Researcher: Two chains to discuss. The target is a DUF3253 domain-containing protein from Alphaproteobacteria, possibly one domain of it:
MGLSDIARRLFLGSLQPSTETFQRQILNYLHGNGETDAAMLYARIGIDPDEKGQRYAIDQAAQILVNRGEITARRDGRRVDPINAEGRYRLKLRTE
The binder is a nanobody, numbered sequentially along the chain, and it is the first reference:
EVQLVESGGGLVQAGGSLRLSCVASGISLEGQLLAWYRQPPGNERDWVATINEDKLYYADSVKGRFTVSRDNAKNTLYLQMNSLEPEDTATYYCWDEDERIWGQGTLVTVSS

In silico complex, binder last:
Amino acid sequence: MGLSDIARRLFLGSLQPSTETFQRQILNYLHGNGETDAAMLYARIGIDPDEKGQRYAIDQAAQILVNRGEITARRDGRRVDPINAEGRYRLKLRTE
Amino acid sequence: EVQLVESGGGLVQAGGSLRLSCVASGISLEGQLLAWYRQPPGNERDWVATINEDKLYYADSVKGRFTVSRDNAKNTLYLQMNSLEPEDTATYYCWDEDERIWGQGTLVTVSS
Repeated sequence: MGLSDIARRLFLGSLQPSTETFQRQILNYLHGNGETDAAMLYARIGIDPDEKGQRYAIDQAAQILVNRGEITARRDGRRVDPINAEGRYRLKLRTE
Repeated sequence: EVQLVESGGGLVQAGGSLRLSCVASGISLEGQLLAWYRQPPGNERDWVATINEDKLYYADSVKGRFTVSRDNAKNTLYLQMNSLEPEDTATYYCWDEDERIWGQGTLVTVSS
């Protein structure tokens, strides 16, 4: 591991993905894959759902998209808030 | 040609076990994001389990009863299903997320 690799790791550690980055990843995933379970999204993005901070960051991004009306989130056929669903929800792009 | 072929379905009584296989040809399953889905009669496909590298993900309805695994040497994805319930009755499909292909499905019927 060279010096530039060490510097890159330190720099990337301070530049955690922003909520806007997660929002774009969610939308890109849904455009490419259609309606999906949050677990498939977590697996694709590489989020460990057992790591609380990582799951929460994605769920927060999803909640913002729900609040803007860009996606819907459901569990057992009912609308849910991603931040309250504990990783158990389905996402779908909202068609106009 | 890339194909996924499921097998191992059948009729089983509640409380029983089955092991499903999904054999791939034309691609290596190693490194792929792989999932099992199921479609109950008259319903939409539901997600069941996912394997990505060494991380395993399960739907709440199957946690503790089903186990997903992969054998790279046999190029096969498995679903071990234990403590089966009538609600597990469905056609089971394997899915390769990276290739975006489905298998043809294998029917599991769980009788009470």
Where do they meet?

Modeller: Mostly on a helical surface of the target carrying Tyr29, Met40, Ala43 and Arg44, with nearby loops. From the binder, Leu33 and Ala35 in CDR1 and Thr50 in CDR2 lie against Met40, and Leu33 also reaches Ala43 and Arg44. Trp47, in the framework, covers Ala39. In CDR2, Asn52 hydrogen-bonds to the backbone of Ala43, and Tyr57 covers Ala43 and Pro49. CDR3 supplies Glu97, Asp98 and Arg100. The structures and effects discussed here are all computed, plausible but untested by experiment.

Researcher: Start with Glu97Gln, in CDR3. Glu97 hydrogen-bonds to the target's Tyr29 and touches Met40. What does the amide do?

Modeller: The change is predicted to be strongly harmful, so the reference stays. The model cannot place this mutant with confidence, leaving no new contacts to read. Gln is close to Glu in size but has no charge, so the loss of negative charge near target Arg44 is a likely cause.

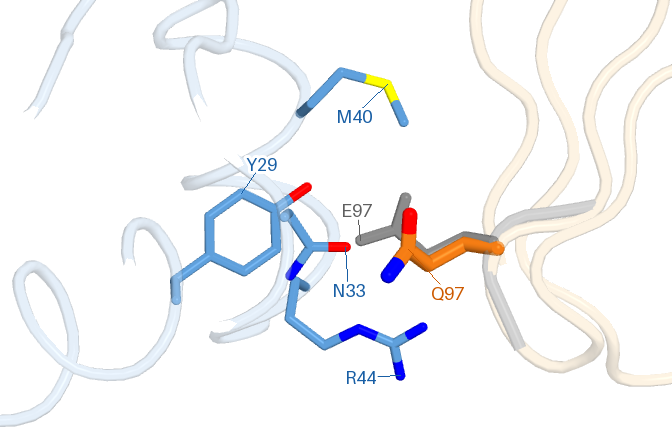
Glu97Gln, with the old side chain in gray, the new one in orange and target residues Tyr29, Asn33, Met40 and Arg44 in blue, laid onto the earlier pose. The close-ups each come from a single predicted structure, whose polar contacts are dashed; the discussion ignores those that don't recur across predictions.

Researcher: Next door, Asp98Ile. Asp98 forms a salt bridge with target Arg44.

Modeller: The predicted effect is negative, and the reference is kept. Again the mutant has no reliable placement. Ile cannot pair with a positive charge, which probably explains the loss.

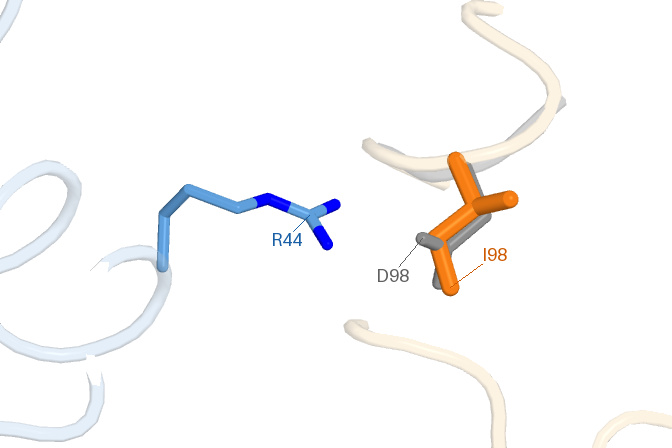
Asp98Ile beside target Arg44, laid onto the earlier pose.

Researcher: In CDR1, Leu33Gln. Leu33 rests on the target's Met40, Ala43 and Arg44.

Modeller: This one is predicted to diminish binding greatly, and the reference does not move. No dependable pose emerges. A polar amide is likely a poor replacement for a greasy side chain against Met40 and Ala43.

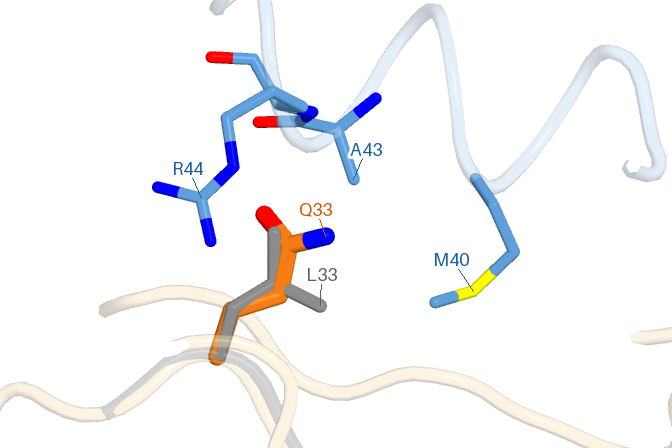
Leu33Gln near target residues Met40, Ala43 and Arg44, laid onto the earlier pose.

Researcher: Back to position 97, with Glu97Asp. The charge stays and the side chain gets shorter.

Modeller: The predicted effect is positive, and the Asp97 mutant becomes the reference. Asp97 keeps the hydrogen bond to Tyr29 and the contact with Met40, and adds a salt bridge with target Arg44. That extra charge pairing may account for the gain, although binder Asp46 now sits near target Asp76, a pairing of like charges.

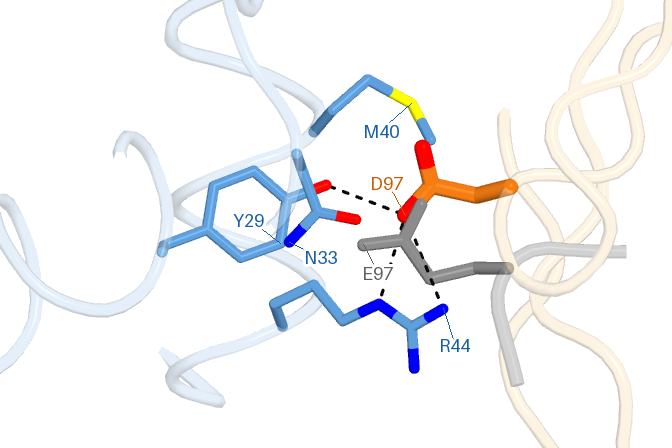
Glu97Asp with target residues Tyr29, Asn33, Met40 and Arg44.

Researcher: At the far side of CDR3, Arg100Thr. In the current reference, Arg100 lies against target Asn33 and hydrogen-bonds to its backbone.

Modeller: It is predicted to be very harmful, so Arg100 stays. The mutant's pose is not trustworthy. Thr is polar but much shorter, and perhaps cannot reach what Arg reaches.

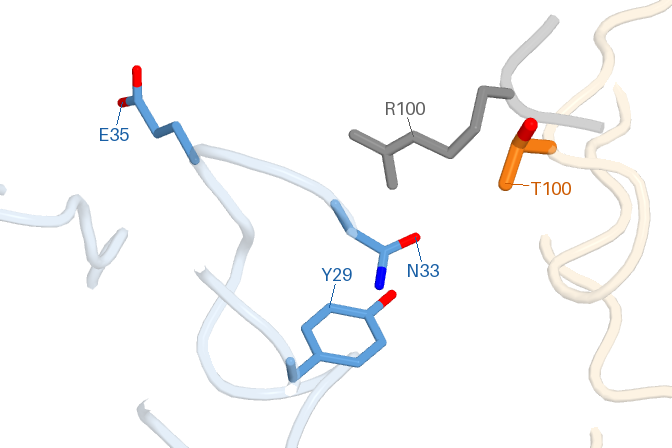
Arg100Thr with target residues Tyr29, Asn33 and Glu35.

Researcher: Now Asp97Leu, replacing the residue that bonds to Tyr29, touches Met40 and pairs with target Arg44.

Modeller: Binding is predicted to drop sharply, and Asp97 remains in the reference. The model finds no convincing placement. Leu could suit Met40, but it offers neither a hydrogen bond nor a charge, and that probably matters more.

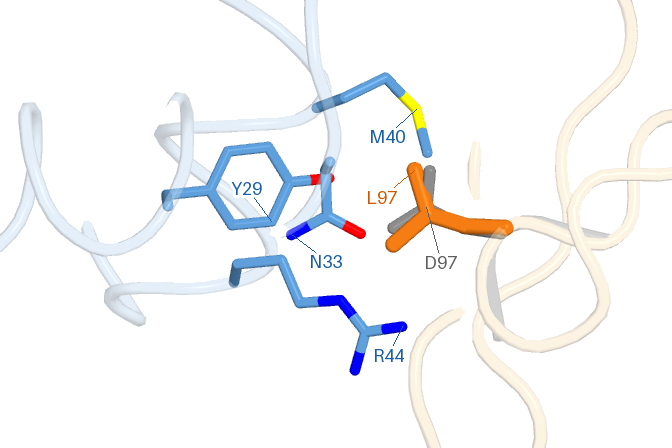
Asp97Leu among target residues Tyr29, Asn33, Met40 and Arg44, laid onto the earlier pose.

Researcher: And Arg100Ile? The Arg still holds the backbone of target Asn33.

Modeller: The predicted effect is strongly negative, and the reference is unchanged. The pose is too uncertain to interpret. Ile has no polar group to replace the hydrogen bond, a likely reason for the fall.

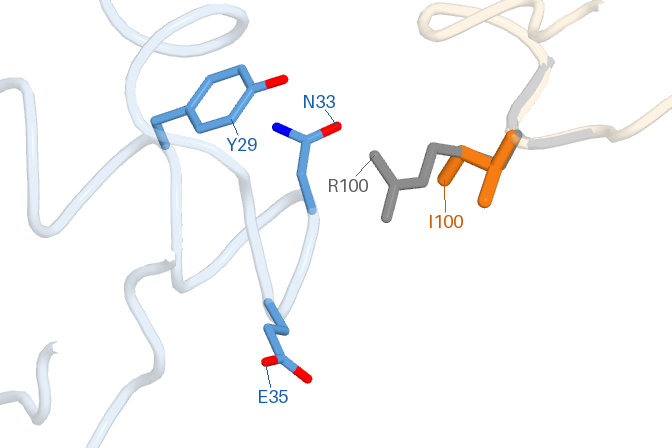
Arg100Ile near target residues Tyr29, Asn33 and Glu35, laid onto the earlier pose.

Researcher: Try an aromatic at 97: Asp97Phe, facing the same Tyr29, Met40 and Arg44 of the target.

Modeller: That is predicted to be severely harmful, and Asp97 is retained. No firm pose results. An aromatic ring can sit beside Tyr or Met, but it cannot supply the negative charge that target Arg44 appears to favor.

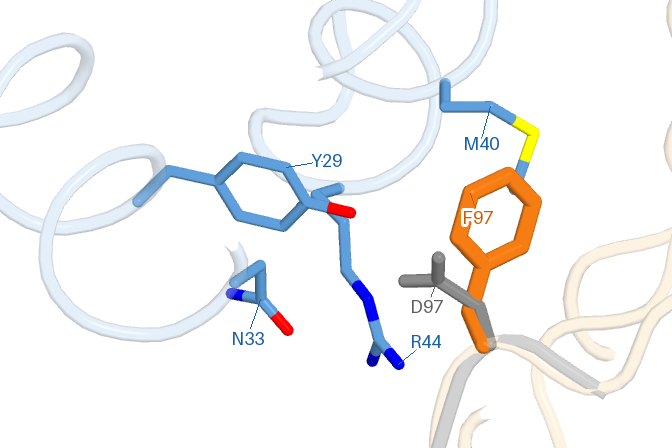
Asp97Phe among target residues Tyr29, Asn33, Met40 and Arg44, laid onto the earlier pose.

Researcher: Over to CDR2, with Asn52His. Asn52 hydrogen-bonds to the backbone of target Ala43.

Modeller: The change is predicted to be harmless, with no real difference either way, so the reference keeps Asn52. His52 makes only glancing contact with Ala43, and binder Glu44 loses its contact with target Asp76. The Asn hydrogen bond may therefore contribute little by itself.

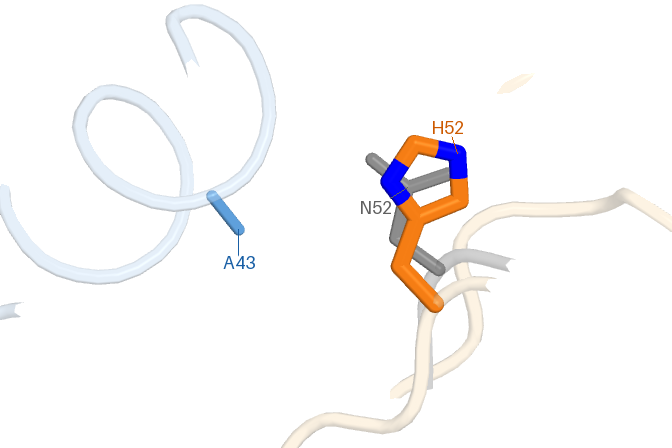
Asn52His next to target Ala43.

Researcher: Asp97Ile puts a branched hydrophobic where the acid meets Tyr29, Met40 and Arg44 of the target.

Modeller: It is predicted to diminish binding greatly, and the reference stands. The mutant has no settled pose. As with Leu and Phe, the missing charge and hydrogen bond are the likeliest explanation.

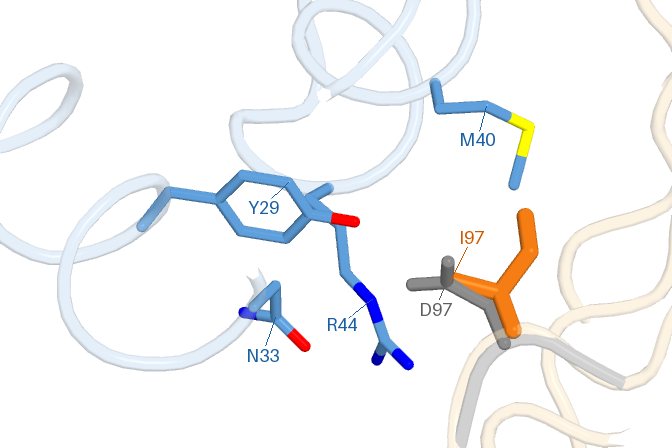
Asp97Ile among target residues Tyr29, Asn33, Met40 and Arg44, laid onto the earlier pose.

Researcher: Thr50Gln, also in CDR2? Thr50 has only light contact with target Met40 and Ala43 in this reference.

Modeller: Even so, the predicted effect is strongly negative, and Thr50 stays. The model gives no secure placement. Gln is larger and carries an amide, which may be hard to accommodate beside Met40 and Ala43.

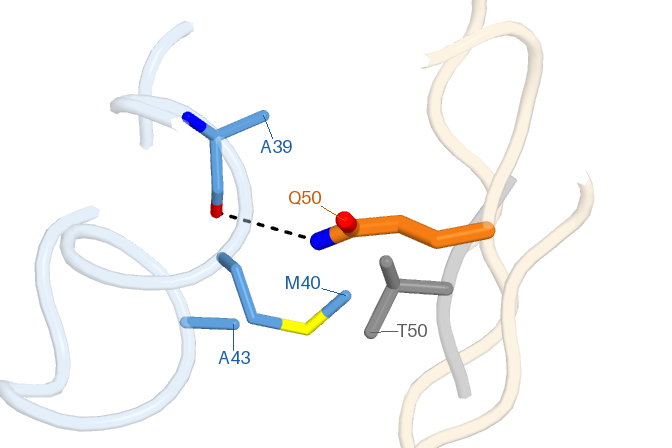
Thr50Gln near target residues Ala39, Met40 and Ala43.

Researcher: Lys55Arg, in CDR2. Lys55 has no lasting contact with the target.

Modeller: The change is predicted to be helpful, and the Arg55 mutant is the new reference. Arg55 lies against target Gly46 and hydrogen-bonds to its backbone, a plausible source of the gain. Other contacts shift too: Trp47 now meets Met40, Tyr57 hydrogen-bonds to the backbone of Ile47, and the like-charge approach of Asp46 to target Asp76 disappears. Contacts from Tyr37 to target Asp37 and from Glu44 to target Asp76 are lost.

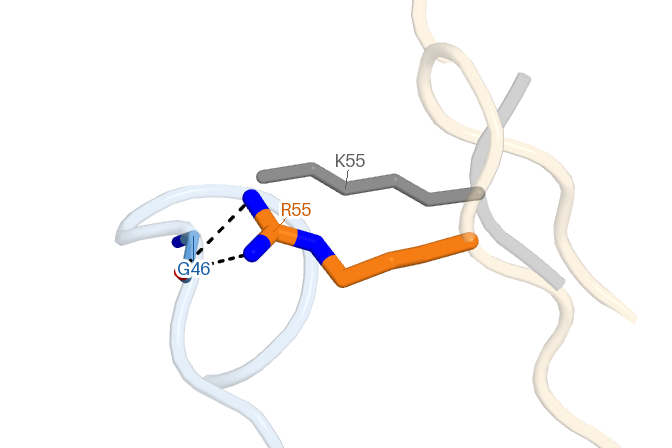
Lys55Arg beside target Gly46.

Researcher: Asp98Tyr, then. Asp98 still has its salt bridge with target Arg44.

Modeller: The mutant is predicted to bind less well, so Asp98 is kept. Tyr98 does lie against Arg44, but surface contact probably does not make up for the lost charge pairing. Binder Arg100 also gives up its contact with target Gly32.

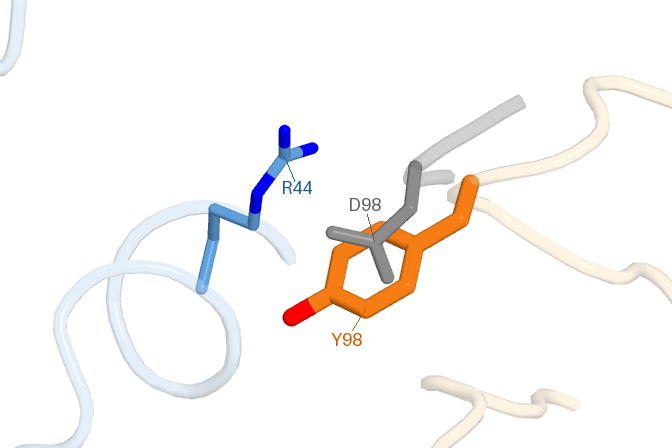
Asp98Tyr against target Arg44.

Researcher: In CDR1, Leu33Met. Leu33 covers the target's Met40, Ala43 and Arg44.

Modeller: This is predicted to boost binding, and Met33 enters the reference. It touches the same three residues, so the contacts do not explain the improvement. Met's more flexible side chain may simply fit a little better.

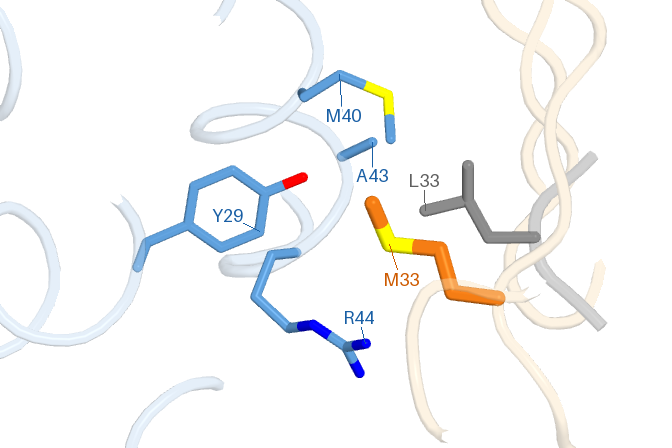
Leu33Met with target residues Tyr29, Met40, Ala43 and Arg44.

Researcher: And a charge there, Met33Glu? Met33 now holds those same three contacts, and target Arg44 is one of them.

Modeller: The predicted effect is strongly negative, and Met33 stays. No believable pose appears. Arg44 might seem to invite an acid, but burying a charge against Met40 and Ala43 is probably too costly.

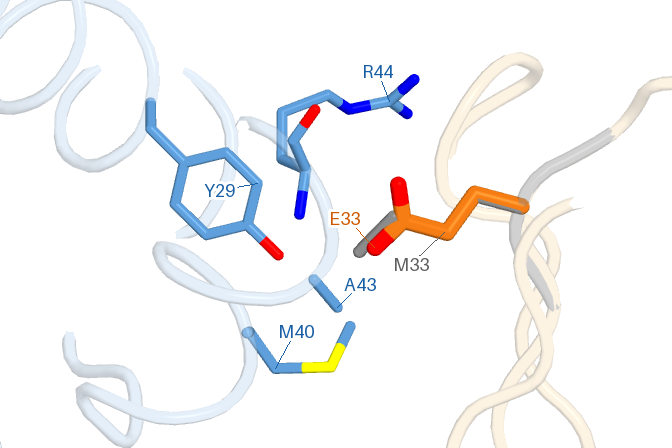
Met33Glu near target residues Tyr29, Met40, Ala43 and Arg44, laid onto the earlier pose.

Researcher: Asn52Glu places an acid where Asn52 bonds to the backbone of target Ala43.

Modeller: It is predicted to be highly damaging, so Asn52 remains. The pose cannot be relied on, and the contacts do not show why. Since the neutral His was tolerated here, the negative charge is one suspect.

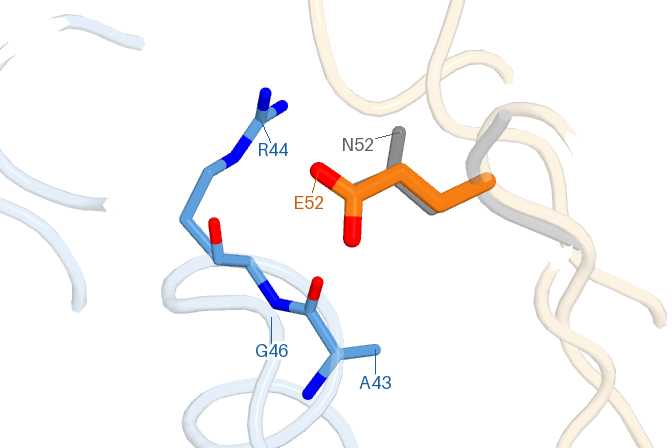
Asn52Glu near target residues Ala43, Arg44 and Gly46, laid onto the earlier pose.

Researcher: Arg100Gln, in CDR3. In this reference Arg100 only rests against target Gly32.

Modeller: The predicted effect is positive, and the Gln100 mutant takes over as the reference. Gln100 forms a hydrogen bond with target Asn33. Two amide side chains pair readily, which may be why this uncharged residue does well.

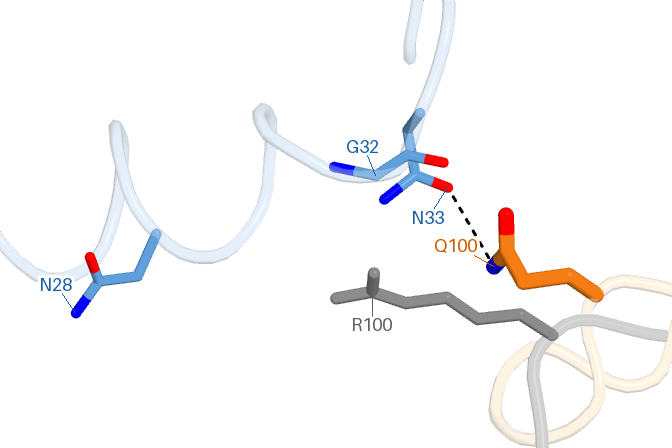
Arg100Gln with target residues Asn28, Gly32 and Asn33.

Researcher: Thr50Leu? Thr50 now sits more firmly against target Met40 and Ala43.

Modeller: Binding is predicted to weaken, and Thr50 is retained. Leu50 touches the same two residues, but Trp47 loses its contact with Met40. The bulkier side chain may be crowding its neighbor.

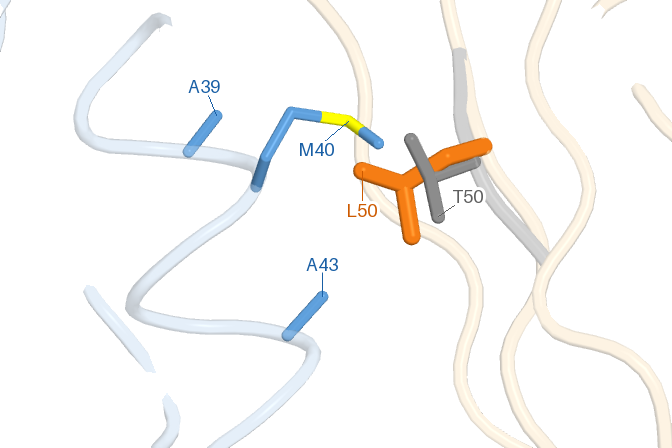
Thr50Leu near target residues Ala39, Met40 and Ala43.

Researcher: Asp97Glu, set in the current reference. Asp97 bonds to Tyr29, touches Tyr29 and Met40, and pairs with target Arg44.

Modeller: The change is predicted to be strongly harmful, and Asp97 stays. Glu97 keeps the Tyr29 bond and both packing contacts but loses the salt bridge, so the longer acid probably places its charge less well. Farther away, Glu44 and Arg45 lose their links to target Arg90, and Arg55 leaves Gly46.

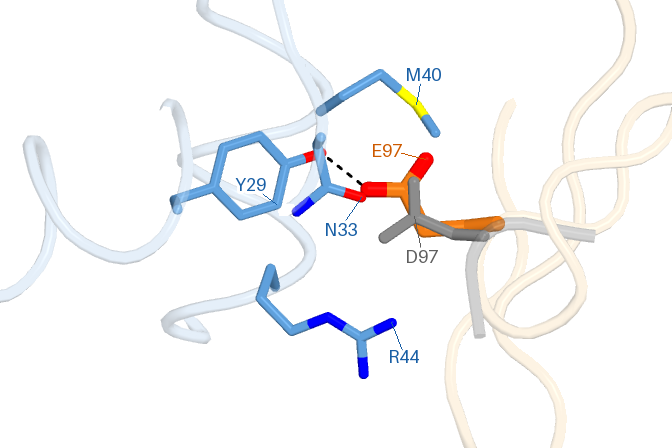
Asp97Glu with target residues Tyr29, Asn33, Met40 and Arg44.

Researcher: Which design is best overall?

Modeller: The Gln100 mutant, which differs from the start by Leu33Met/Lys55Arg/Glu97Asp/Arg100Gln and is predicted to be far better than it:
EVQLVESGGGLVQAGGSLRLSCVASGISLEGQMLAWYRQPPGNERDWVATINEDRLYYADSVKGRFTVSRDNAKNTLYLQMNSLEPEDTATYYCWDDDEQIWGQGTLVTVSS

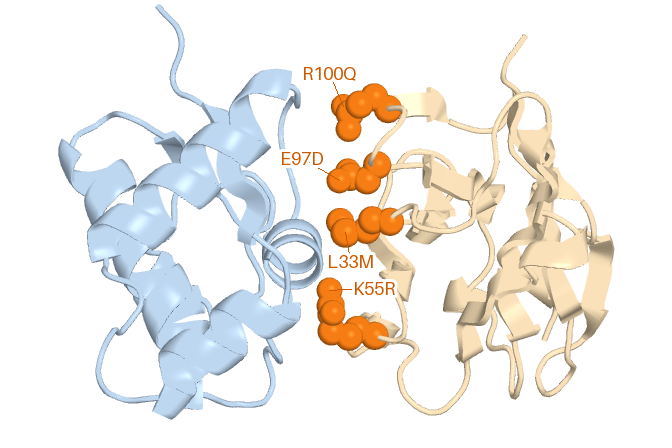
The whole complex, with the target in pale blue, the binder in pale orange and the changed side chains as orange spheres.

Researcher: So what does this target want from a binder?

Modeller: The predictions favor acids in CDR3 facing target Arg44. At 97 the acid should be short: Asp serves, while Glu, Gln and the hydrophobics Leu, Ile and Phe all fare much worse. At 98, Asp is preferred to Ile or Tyr. Position 100 favors a long polar side chain that can reach the Asn33 region. Gln is best there, Arg is acceptable, and Thr and Ile are poor.

Against Met40 and Ala43, position 33 calls for a flexible hydrophobic, Met over Leu, and neither Gln nor Glu. Position 50 should stay small, as Thr is; both Gln and Leu are worse. Position 52 accepts Asn or His but not Glu. At 55, Arg is favored over Lys, probably for its reach to Gly46, though several contacts moved along with that change.

Around this core, the model also shows framework salt bridges from Glu44 and Asp46 to target Arg90, Asp60 to Arg88, and Lys63 to Asp50. No change tests them directly, so keeping them is a cautious choice rather than a demonstrated need.